# Fitting an antibody to a DapH/DapD/GlmU-related protein

How can one binder suit a surface that mixes positive charges, greasy side chains and exposed backbone? Charges and backbone groups need partners to replace the water they lose, while nonpolar patches need a close fit. That is the problem posed by this site on a DapH/DapD/GlmU-related protein from Bacteroidaceae.

The target sequence, possibly a single domain, is: MDRRDCKKADRQHRNSAPVMIGDDCFIGAGTIILKGVTIGCRTIVGTDSVITKSLPADCIAGGNPCKVIKIRRPLNGC

The starting antibody Fv is: VH: EVQLVESGGGLVQPGGSLRLSCAASGFTISDYGMHWVRQAPGKGLEWVAYINPDTNLTSYADSVKGRFTISADTSKNTAYLQMNSLRAEDTAVYYCARVPSEESTDMAYWGQGTLVTVSS VL: DIQMTQSPSSLSASVGDRVTITCRASQSILIEVAWYQQKPGKAPKLLIYSDDLLASGVPSRFSGSRSGTDFTLTISSLQPEDFATYYCQQEDALLLRFTFGQGTKVEIK

Structure prediction before any mutation:
Amino acid sequence: MDRRDCKKADRQHRNSAPVMIGDDCFIGAGTIILKGVTIGCRTIVGTDSVITKSLPADCIAGGNPCKVIKIRRPLNGC
Amino acid sequence: EVQLVESGGGLVQPGGSLRLSCAASGFTISDYGMHWVRQAPGKGLEWVAYINPDTNLTSYADSVKGRFTISADTSKNTAYLQMNSLRAEDTAVYYCARVPSEESTDMAYWGQGTLVTVSS
Amino acid sequence: DIQMTQSPSSLSASVGDRVTITCRASQSILIEVAWYQQKPGKAPKLLIYSDDLLASGVPSRFSGSRSGTDFTLTISSLQPEDFATYYCQQEDALLLRFTFGQGTKVEIK
């Protein structure tokens, strides 16, 4: 009973793929972010984008699938 | 090397249509953003349209929105500008241009231009 | 829509002069500016991108700078081959707008 609850919680944790969003990002309305995606700091994503792969810091991205449109002048890493 | 060759320009009456082509060589067109830019005789540059074939993003200058359509055919490695409801003020040399890298928007490579004349 | 106001519309200068051309954007958020040179009968040539980065093969006498919404192209010592028309262009990758300024014709005295 209790061992099954631990195994169930562990399985859900192992199978989850959280979305990670860095500081100072701007994500346009209607954007969909798939599981396991990381978005670097200070990145800006246009409206109605579908983010299927992780994005670097300091860029402008958009579209479906979402791609980097332009690398901004980087300030700092995350 | 990287080359862009525009074609399809010519004389057309007001209200008519033309399709311009931008044949690309030395790169795969789906990897890069592409622009159309026009220049009326004796006038400055005017940005017309942008496409990123990989992201399905397009945009247009207000002066052409609803009348012009930018597209790309990756199987032919060619970008297009479909121009409908043409007006006298659309008379210009039309250039296509490519961005320098997959992650940029400035216009590093330019074609020779093709002349479109809209006149009765 | 963002407007790029370029000035002056034309100028005359002598070989060796320092030349400055200015563009002002109507809005400042997230735009960068590119600069182009165009000679008669030719396609434009990229000089500067991202406000101040020199494009490949462009002489170091060309430089760009930014102060707020004011963008400047400078030619430190004008050469005979620099007779041309110069354009600024906004690069707004978020709104996908790429408007040119009106141009500046540089004439040799």
């Amino acid at each position: 009973m209790d061992r099954r609850d631990c195994k169930k919680a562990d399985r859900q944790h192992r199978n989850s793929a959280p979305v990670m969003i860095g500081d100072d990002c701007f994500i346009g309305a209607g954007t969909i972010i798939l599981k396991g995606v990381t978005i670097g700091c200070r990145t800006i994503v246009g409206t109605d984008s579908v983010i299927t792969k992780s994005l670097p810091a300091d860029c402008i991205a958009g579209g479906n699938p979402c791609k980097v449109i332009k690398i901004r002048r980087p300030l700092n890493g995350c | 090397e990287v080359q862009l060759v525009e074609s399809g320009g010519g004389l057309v009456q007001p209200g008519g249509s033309l399709r311009l082509s931008c044949a690309a060589s030395g790169f795969t067109i789906s990897d890069y953003g592409m622009h159309w830019v026009r220049q009326a005789p004796g006038k400055g540059l005017e940005w017309v349209a942008y496409i990123n074939p990989d992201t399905n993003l397009t945009s247009y200058a207000d002066s052409v929105k609803g009348r012009f359509t930018i597209s790309a055919d990756t199987s032919k490695n060619t970008a297009y500008l479909q121009m409908n409801s043409l007006r006298a003020e659309d008379t210009a040399v039309y250039y296509c241009a490519r961005v320098p890298s997959e992650e940029s928007t400035d216009m590093a490579y330019w074609g020779q231009g093709t002349l479109v004349t809209v006149s009765s | 829509d963002i407007q790029m106001t370029q000035s002056p519309s034309s100028l005359s200068a002598s070989v060796g002069d320092r030349v400055t051309i200015t563009c002002r954007a109507s809005q400042s958020i997230l735009i960068e500016v590119a600069w182009y040179q165009q000679k008669p009968g030719k396609a434009p040539k990229l000089l500067i991108y991202s406000d101040d980065l020199l494009a490949s093969g462009v002489p170091s006498r060309f430089s760009g700078s930014r102060s707020g919404t004011d963008f400047t192209l400078t030619i430190s010592s004008l050469q005979p081959e620099d007779f041309a028309t110069y354009y600024c262009q906004q690069e707004d990758a978020l709104l996908l707008r790429f408007t040119f300024g009106q141009g500046t014709k540089v004439e040799i005295k």

Binder residues are marked HC (heavy chain) or LC (light chain), and unmarked residues belong to the target. Numbering is sequential along each chain. Every structure here is a model, and every outcome is predicted rather than measured. Each candidate is compared with the parent, the best design so far.

## HC D54Y and LC L94N

HC D54, in CDR-H2, forms a salt bridge with K67, and LC L94, in CDR-L3, rests against I44. What happens with tyrosine and asparagine instead?

Predicted affinity decreases sharply, and the parent stays. The model cannot place this candidate reliably. Losing the charge pair, the nonpolar contact or both could be responsible.

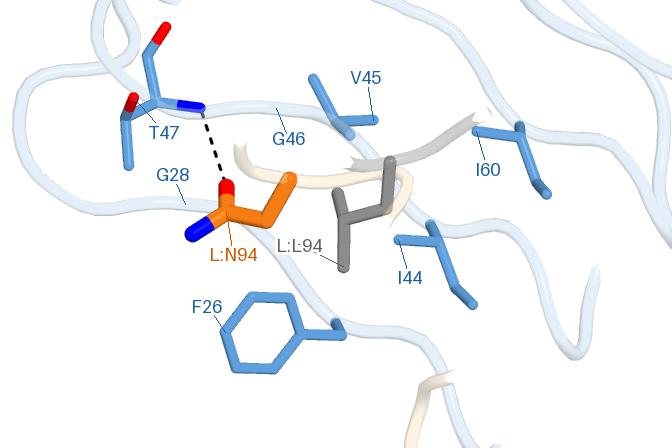
LC L94N near target F26, I44 and T47, with the old side chain gray, the new one orange and target residues blue. Each close-up shows one of several predicted models, with close polar atoms joined by dashes; a bond that most other predictions lack is treated as absent in the text.

## HC T105K and LC D52T

HC T105, in CDR-H3, grazes I69 and K70, while LC D52, in CDR-L2, pairs with R73. How do lysine and threonine fare?

The predicted effect is strongly negative, with no dependable binding arrangement. Adding a positive charge near K70 and removing an acid from R73 plausibly both work against this basic patch.

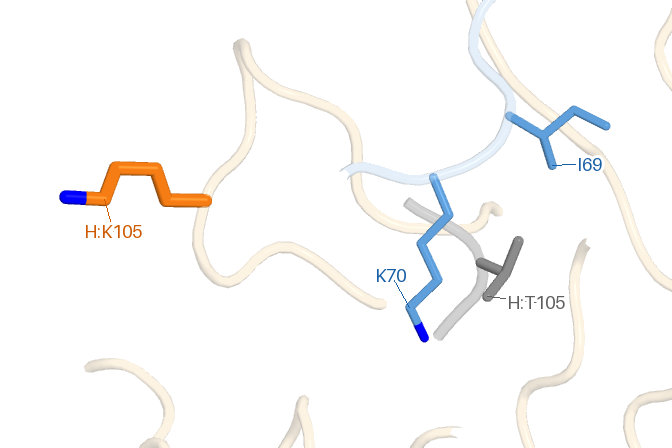
HC T105K, laid onto the parent's pose, beside target I69 and K70.

## HC T58I and LC L30F

HC T58 has no lasting target contact, and LC L30, in CDR-L1, touches I44. Does more hydrophobic bulk matter here?

Predicted affinity is essentially unchanged, so neither replacement is kept. HC I58 makes no lasting contact either. LC F30 reaches F26 as well as I44, but the extra contact brings no evident benefit.

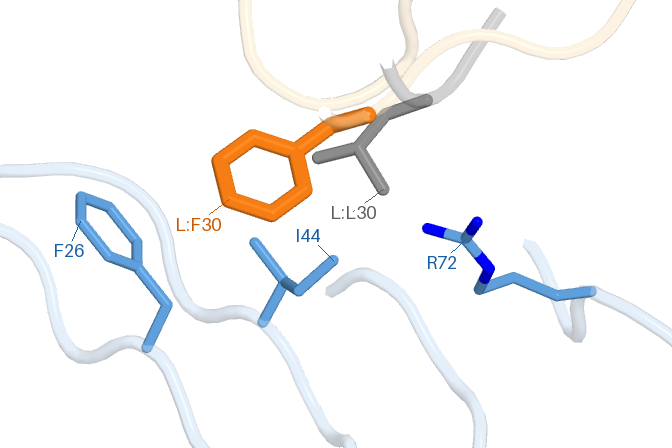
LC L30F near target F26, I44 and R72.

## HC N56S and LC L96Y

HC N56 hydrogen-bonds to the backbone of N64, and LC L96, in CDR-L3, lies against I69. What follows when each gives way to a hydroxyl-bearing residue?

Predicted affinity increases, and this candidate becomes the parent. HC S56 only brushes N64, but LC Y96 packs against G46, G62 and I69 and hydrogen-bonds to S49 and the backbone of G46 and T47. LC L94 also gains backbone hydrogen bonds with T47. Tyrosine is the likelier contributor, since glycines leave room for a ring and expose backbone to its hydroxyl.

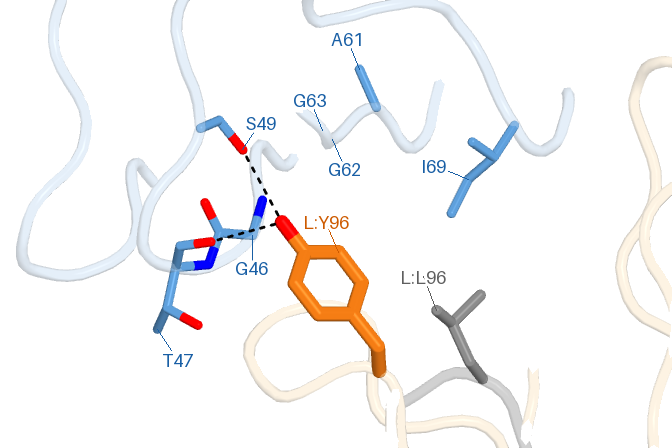
LC L96Y among target G46, T47, S49, G62 and I69.

## LC A93L and LC L94F

LC A93 touches I44 and I60, while LC L94 touches I44 and bonds with T47. How does CDR-L3 respond to enlarging both?

By the model, this candidate is far less likely to bind. LC F94 adds F26, I27 and G28, but LC L93 loses I44, and LC Y96 loses S49 and G62. The added bulk may disturb the tyrosine's fit.

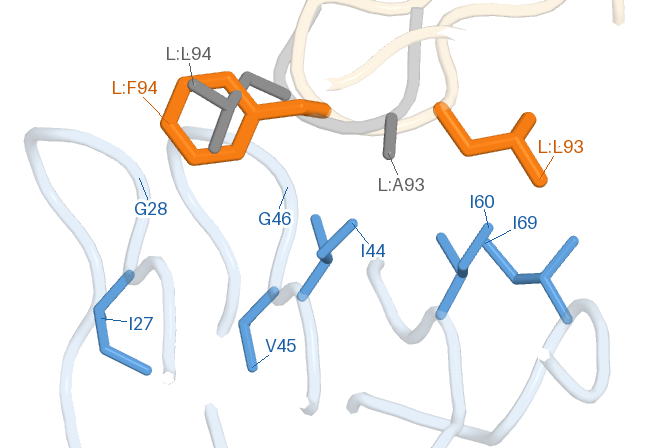
LC L94F and LC A93L near target I27, G28, I44 and I60.

## HC T55V, LC I29V and LC L30G

HC T55 lies against K67 and shares a backbone hydrogen bond with N64. LC I29 touches F26, and LC L30 now meets F26 and I44. What comes of removing a hydroxyl and trimming CDR-L1?

The replacements are expected to help, and all three carry forward. HC V55 keeps threonine's contacts and adds G63, LC V29 retains F26, and LC G30 only skims I44. LC Y96 now also packs against T47. Valine may suit its nonpolar surroundings in CDR-H2, though no replacement is isolated.

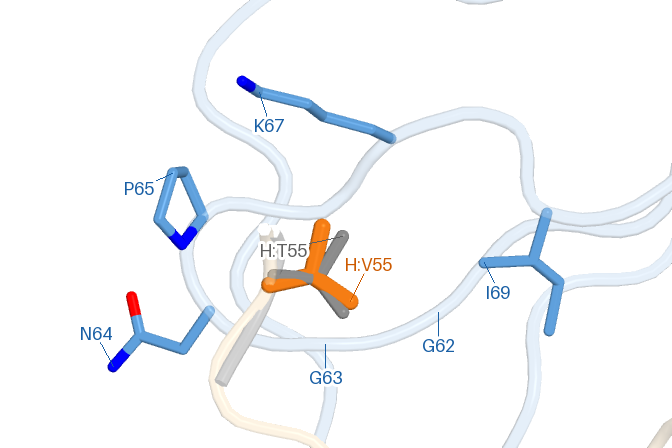
HC T55V beside target G63, N64 and K67.

## LC V29L and LC E32Q

LC V29 contacts F26, and LC E32, also in CDR-L1, forms salt bridges with K70 and R72. What do a longer side chain and a neutral amide do?

Predicted affinity decreases steeply, leaving the parent in place. LC L29 still meets F26, while LC Q32 offers only a hydrogen bond to K70. The missing charge is the likelier cause, as glutamine resembles glutamate in shape but cannot offset basic neighbors.

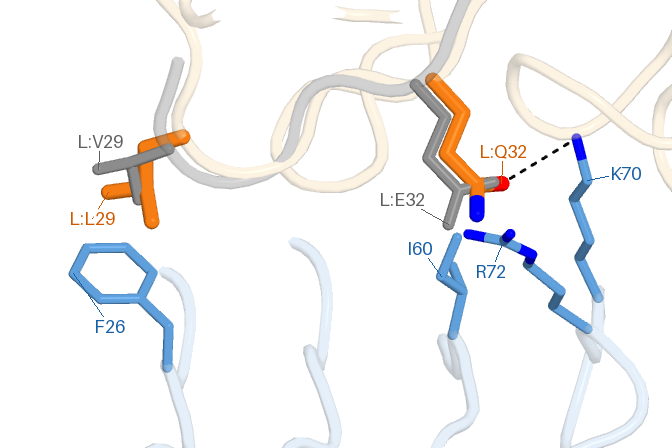
LC E32Q and LC V29L near target F26, K70 and R72.

## HC V55T, HC D106E and LC Y96L

HC V55 meets G63, N64 and K67, HC D106 in CDR-H3 pairs with K70, and LC Y96 spans from G46 to I69. What if two positions revert while the acid lengthens?

These changes are expected to hurt badly. HC T55 retains only K67, LC L96 only I69, and HC E106 loses the salt bridge. Any of these losses could matter, and new K70 contacts from HC T105 and LC A93 evidently do not compensate.

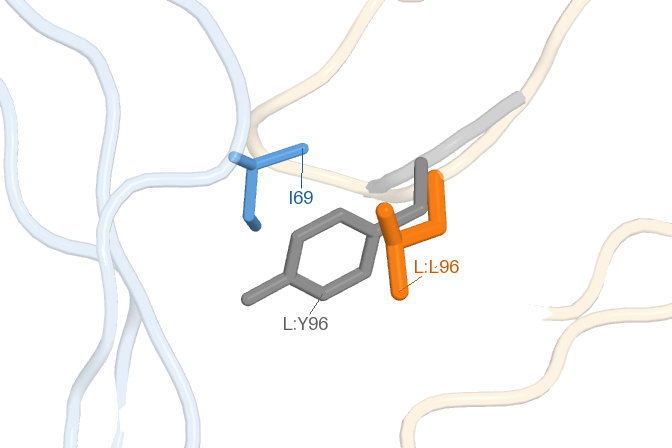
LC Y96L beside target I69, with the old binder laid onto the new pose.

## HC L57W and LC D52Y

HC L57, in CDR-H2, lightly contacts G63 and I69, and LC D52 pairs with R73. How do aromatic rings fare at these positions?

The model makes binding much less likely and finds no trustworthy placement. Tryptophan may crowd the interface, and tyrosine removes the charge facing R73.

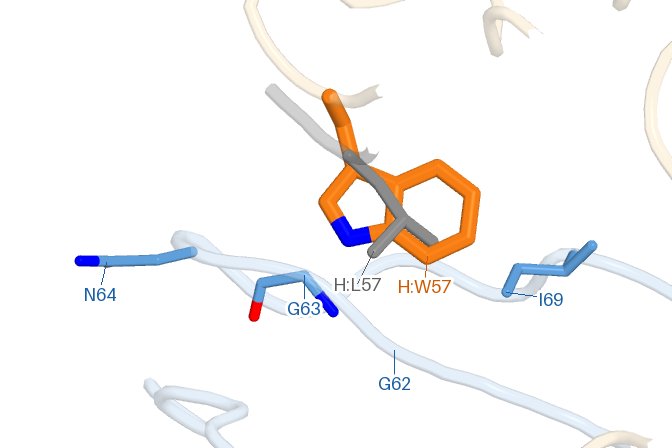
HC L57W near target G62, G63, N64 and I69.

## LC L53R and LC Y96W

LC L53, in CDR-L2, grazes R73, while LC Y96 bonds to G46, T47 and S49. What do arginine and tryptophan bring?

A large decrease in predicted affinity results. LC R53 puts a like charge beside R73. LC W96 packs against G46, I60, A61, G62 and I69 but makes none of tyrosine's hydrogen bonds. Repulsion and lost polar contacts may both contribute.

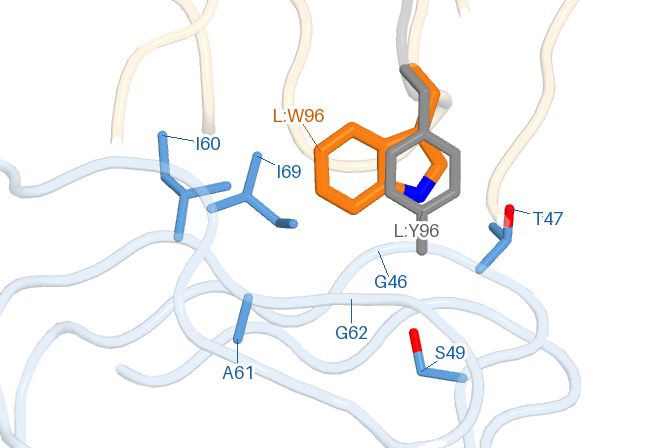
LC Y96W among target G46, I60, A61, G62 and I69.

## HC S104K, LC S50P and LC Y96H

HC S104 shares a backbone hydrogen bond with I69, the backbone of LC S50 bonds to R73, and LC Y96 holds its network around T47. What is the effect of lysine, proline and histidine?

The predicted effect is heavily negative. HC K104 loses steady contact, and HC E103 loses its hold on V68 and its bond to I71. LC P50, lacking a backbone NH, merely brushes R73. LC H96 hardly reaches G46, T47 and I69, probably because it is shorter. No single cause can be separated.

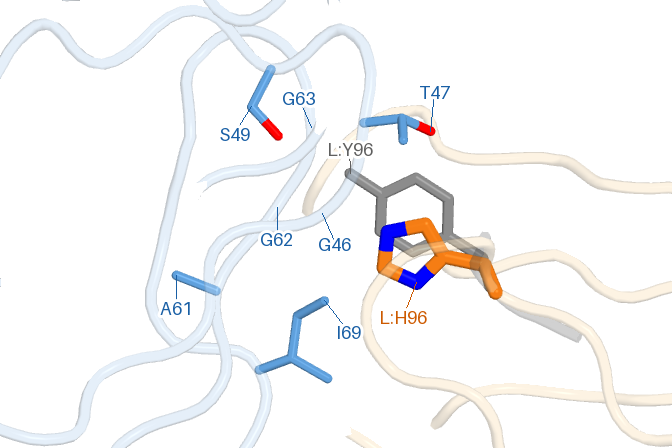
LC Y96H near target G46, T47, S49 and I69.

## HC L57I and LC E91D

HC L57 skims G63 and I69, and LC E91, in CDR-L3, pairs with K70. Do conservative replacements register?

Predicted affinity decreases, so the parent remains. HC I57 has no steady contact. LC D91 keeps the salt bridge, but the binder shifts and HC D54 loses K67. The shorter acid may pull the antibody out of position, though isoleucine's branching could also contribute.

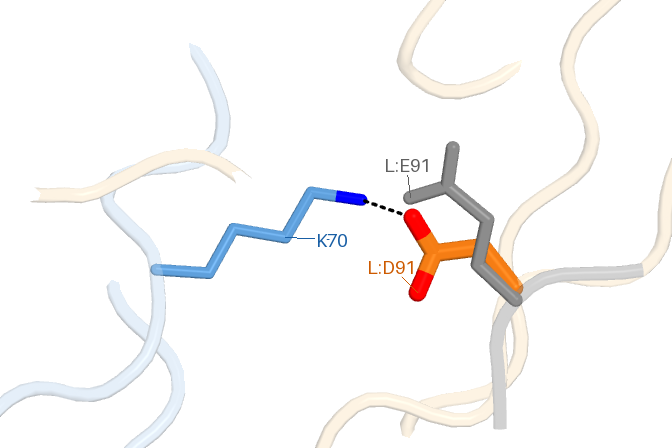
LC E91D beside target K70, with the old binder laid onto the new pose.

## HC D54R and HC S56N

HC D54 packs and pairs with K67, while HC S56 only brushes N64. What happens when the charge reverses and asparagine returns?

This candidate is more likely to bind, by the model, and becomes the parent. HC R54 gives up K67 and hydrogen-bonds to the backbone of V68. HC N56 regains the N64 backbone, and HC V55 adds G62 and I69. Together these contacts apparently outweigh the salt bridge.

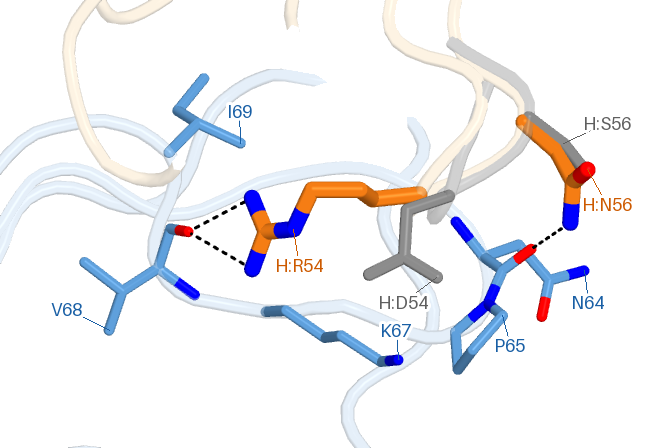
HC D54R and HC S56N near target N64, K67 and V68.

## HC L57Y and LC L53I

HC L57 makes slight contact with I69, as LC L53 does with R73. How do tyrosine and isoleucine compare?

They are expected to hurt greatly, and the model settles on no reliable complex. As with tryptophan earlier, a ring at HC 57 may not fit.

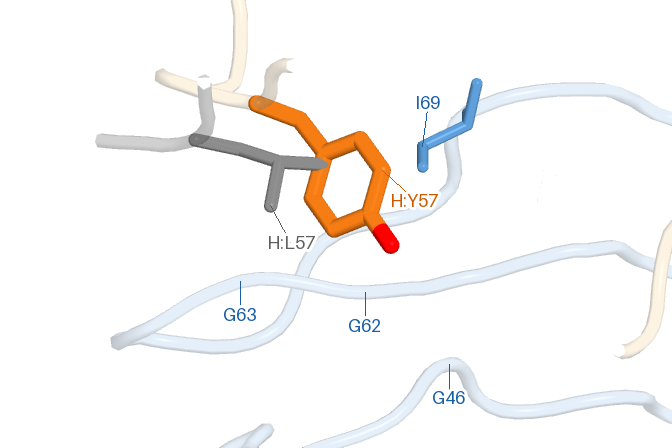
HC L57Y near target G46, G62, G63 and I69.

## LC L53I and LC A93Y

LC L53 grazes R73, and LC A93 sits against I44 and I60. What does this pairing do?

The predicted effect is negative, and the parent stays. LC I53 still grazes R73. LC Y93 trades I44 for K70, while LC Y96 loses its G46 hydrogen bond and T47 packing. As with leucine, bulk at LC 93 seems to unsettle the tyrosine. This milder loss, also with LC L53I, points toward HC L57Y as the previous candidate's main problem.

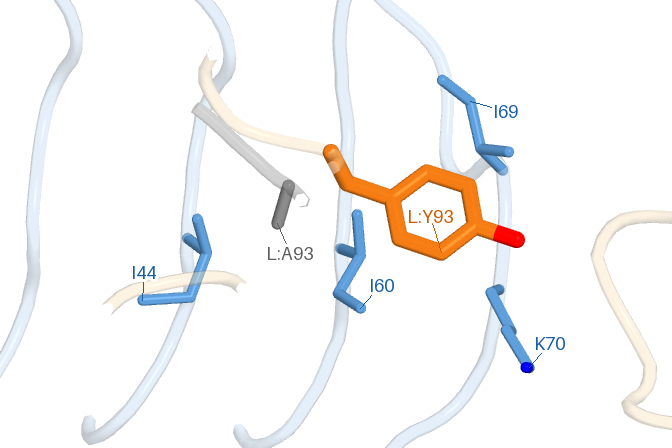
LC A93Y near target I44, I60 and K70.

## HC E103F and HC S104F

In CDR-H3, HC E103 packs against V68 and I71 and bonds backbone to backbone with I71, as HC S104 does with I69. How do two phenylalanines fare along this strand?

Predicted affinity decreases markedly, and neither is kept. All those contacts persist, so they do not explain the result.

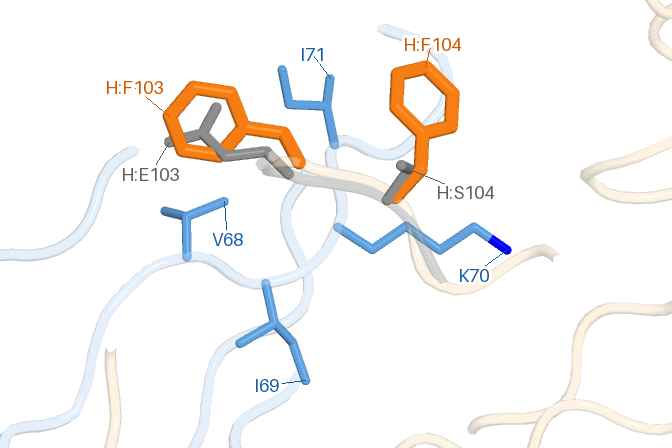
HC E103F and HC S104F along target V68, I69, K70 and I71.

## The resulting design

The best design carries HC D54R, HC T55V, LC I29V, LC L30G and LC L96Y, with HC N56 restored. Its modelled interface is confident, and its predicted affinity is far above the start's.

Its sequence is: VH: EVQLVESGGGLVQPGGSLRLSCAASGFTISDYGMHWVRQAPGKGLEWVAYINPRVNLTSYADSVKGRFTISADTSKNTAYLQMNSLRAEDTAVYYCARVPSEESTDMAYWGQGTLVTVSS VL: DIQMTQSPSSLSASVGDRVTITCRASQSVGIEVAWYQQKPGKAPKLLIYSDDLLASGVPSRFSGSRSGTDFTLTISSLQPEDFATYYCQQEDALLYRFTFGQGTKVEIK

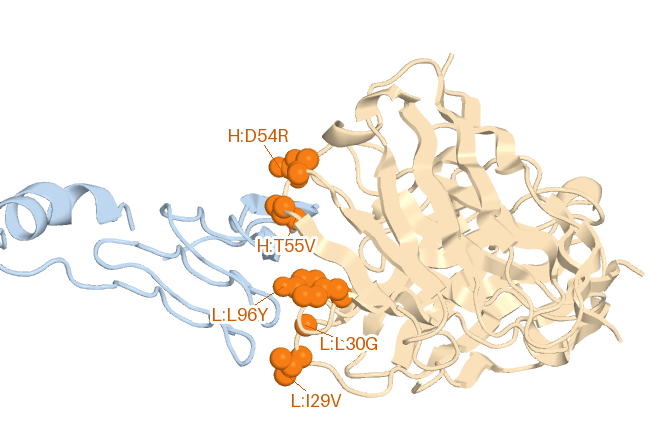
The final complex, with the target pale blue, the binder pale orange and side chains that differ from the start as orange spheres.

## What this target wants

Although replacements were never tested singly, the predictions favor tyrosine at LC 96, packing over G46, G62 and I69 while hydrogen-bonding around T47 and S49. They favor acids facing K70, R72 and R73: LC E32, LC D52, LC E91 and HC D106, with side-chain length apparently mattering too.

Target backbone carries much of the rest, with HC R54 bonding to V68, HC V55 and HC N56 to N64, and HC E103 and HC S104 to I71 and I69. Modest nonpolar residues, LC V29, LC A93 and LC L94, suit the patch formed by F26, I44 and I60.

The predictions disfavor removing those acids, adding positive charge near K70 or R73, enlarging LC 93, and putting rings at HC 57 or at both HC 103 and HC 104.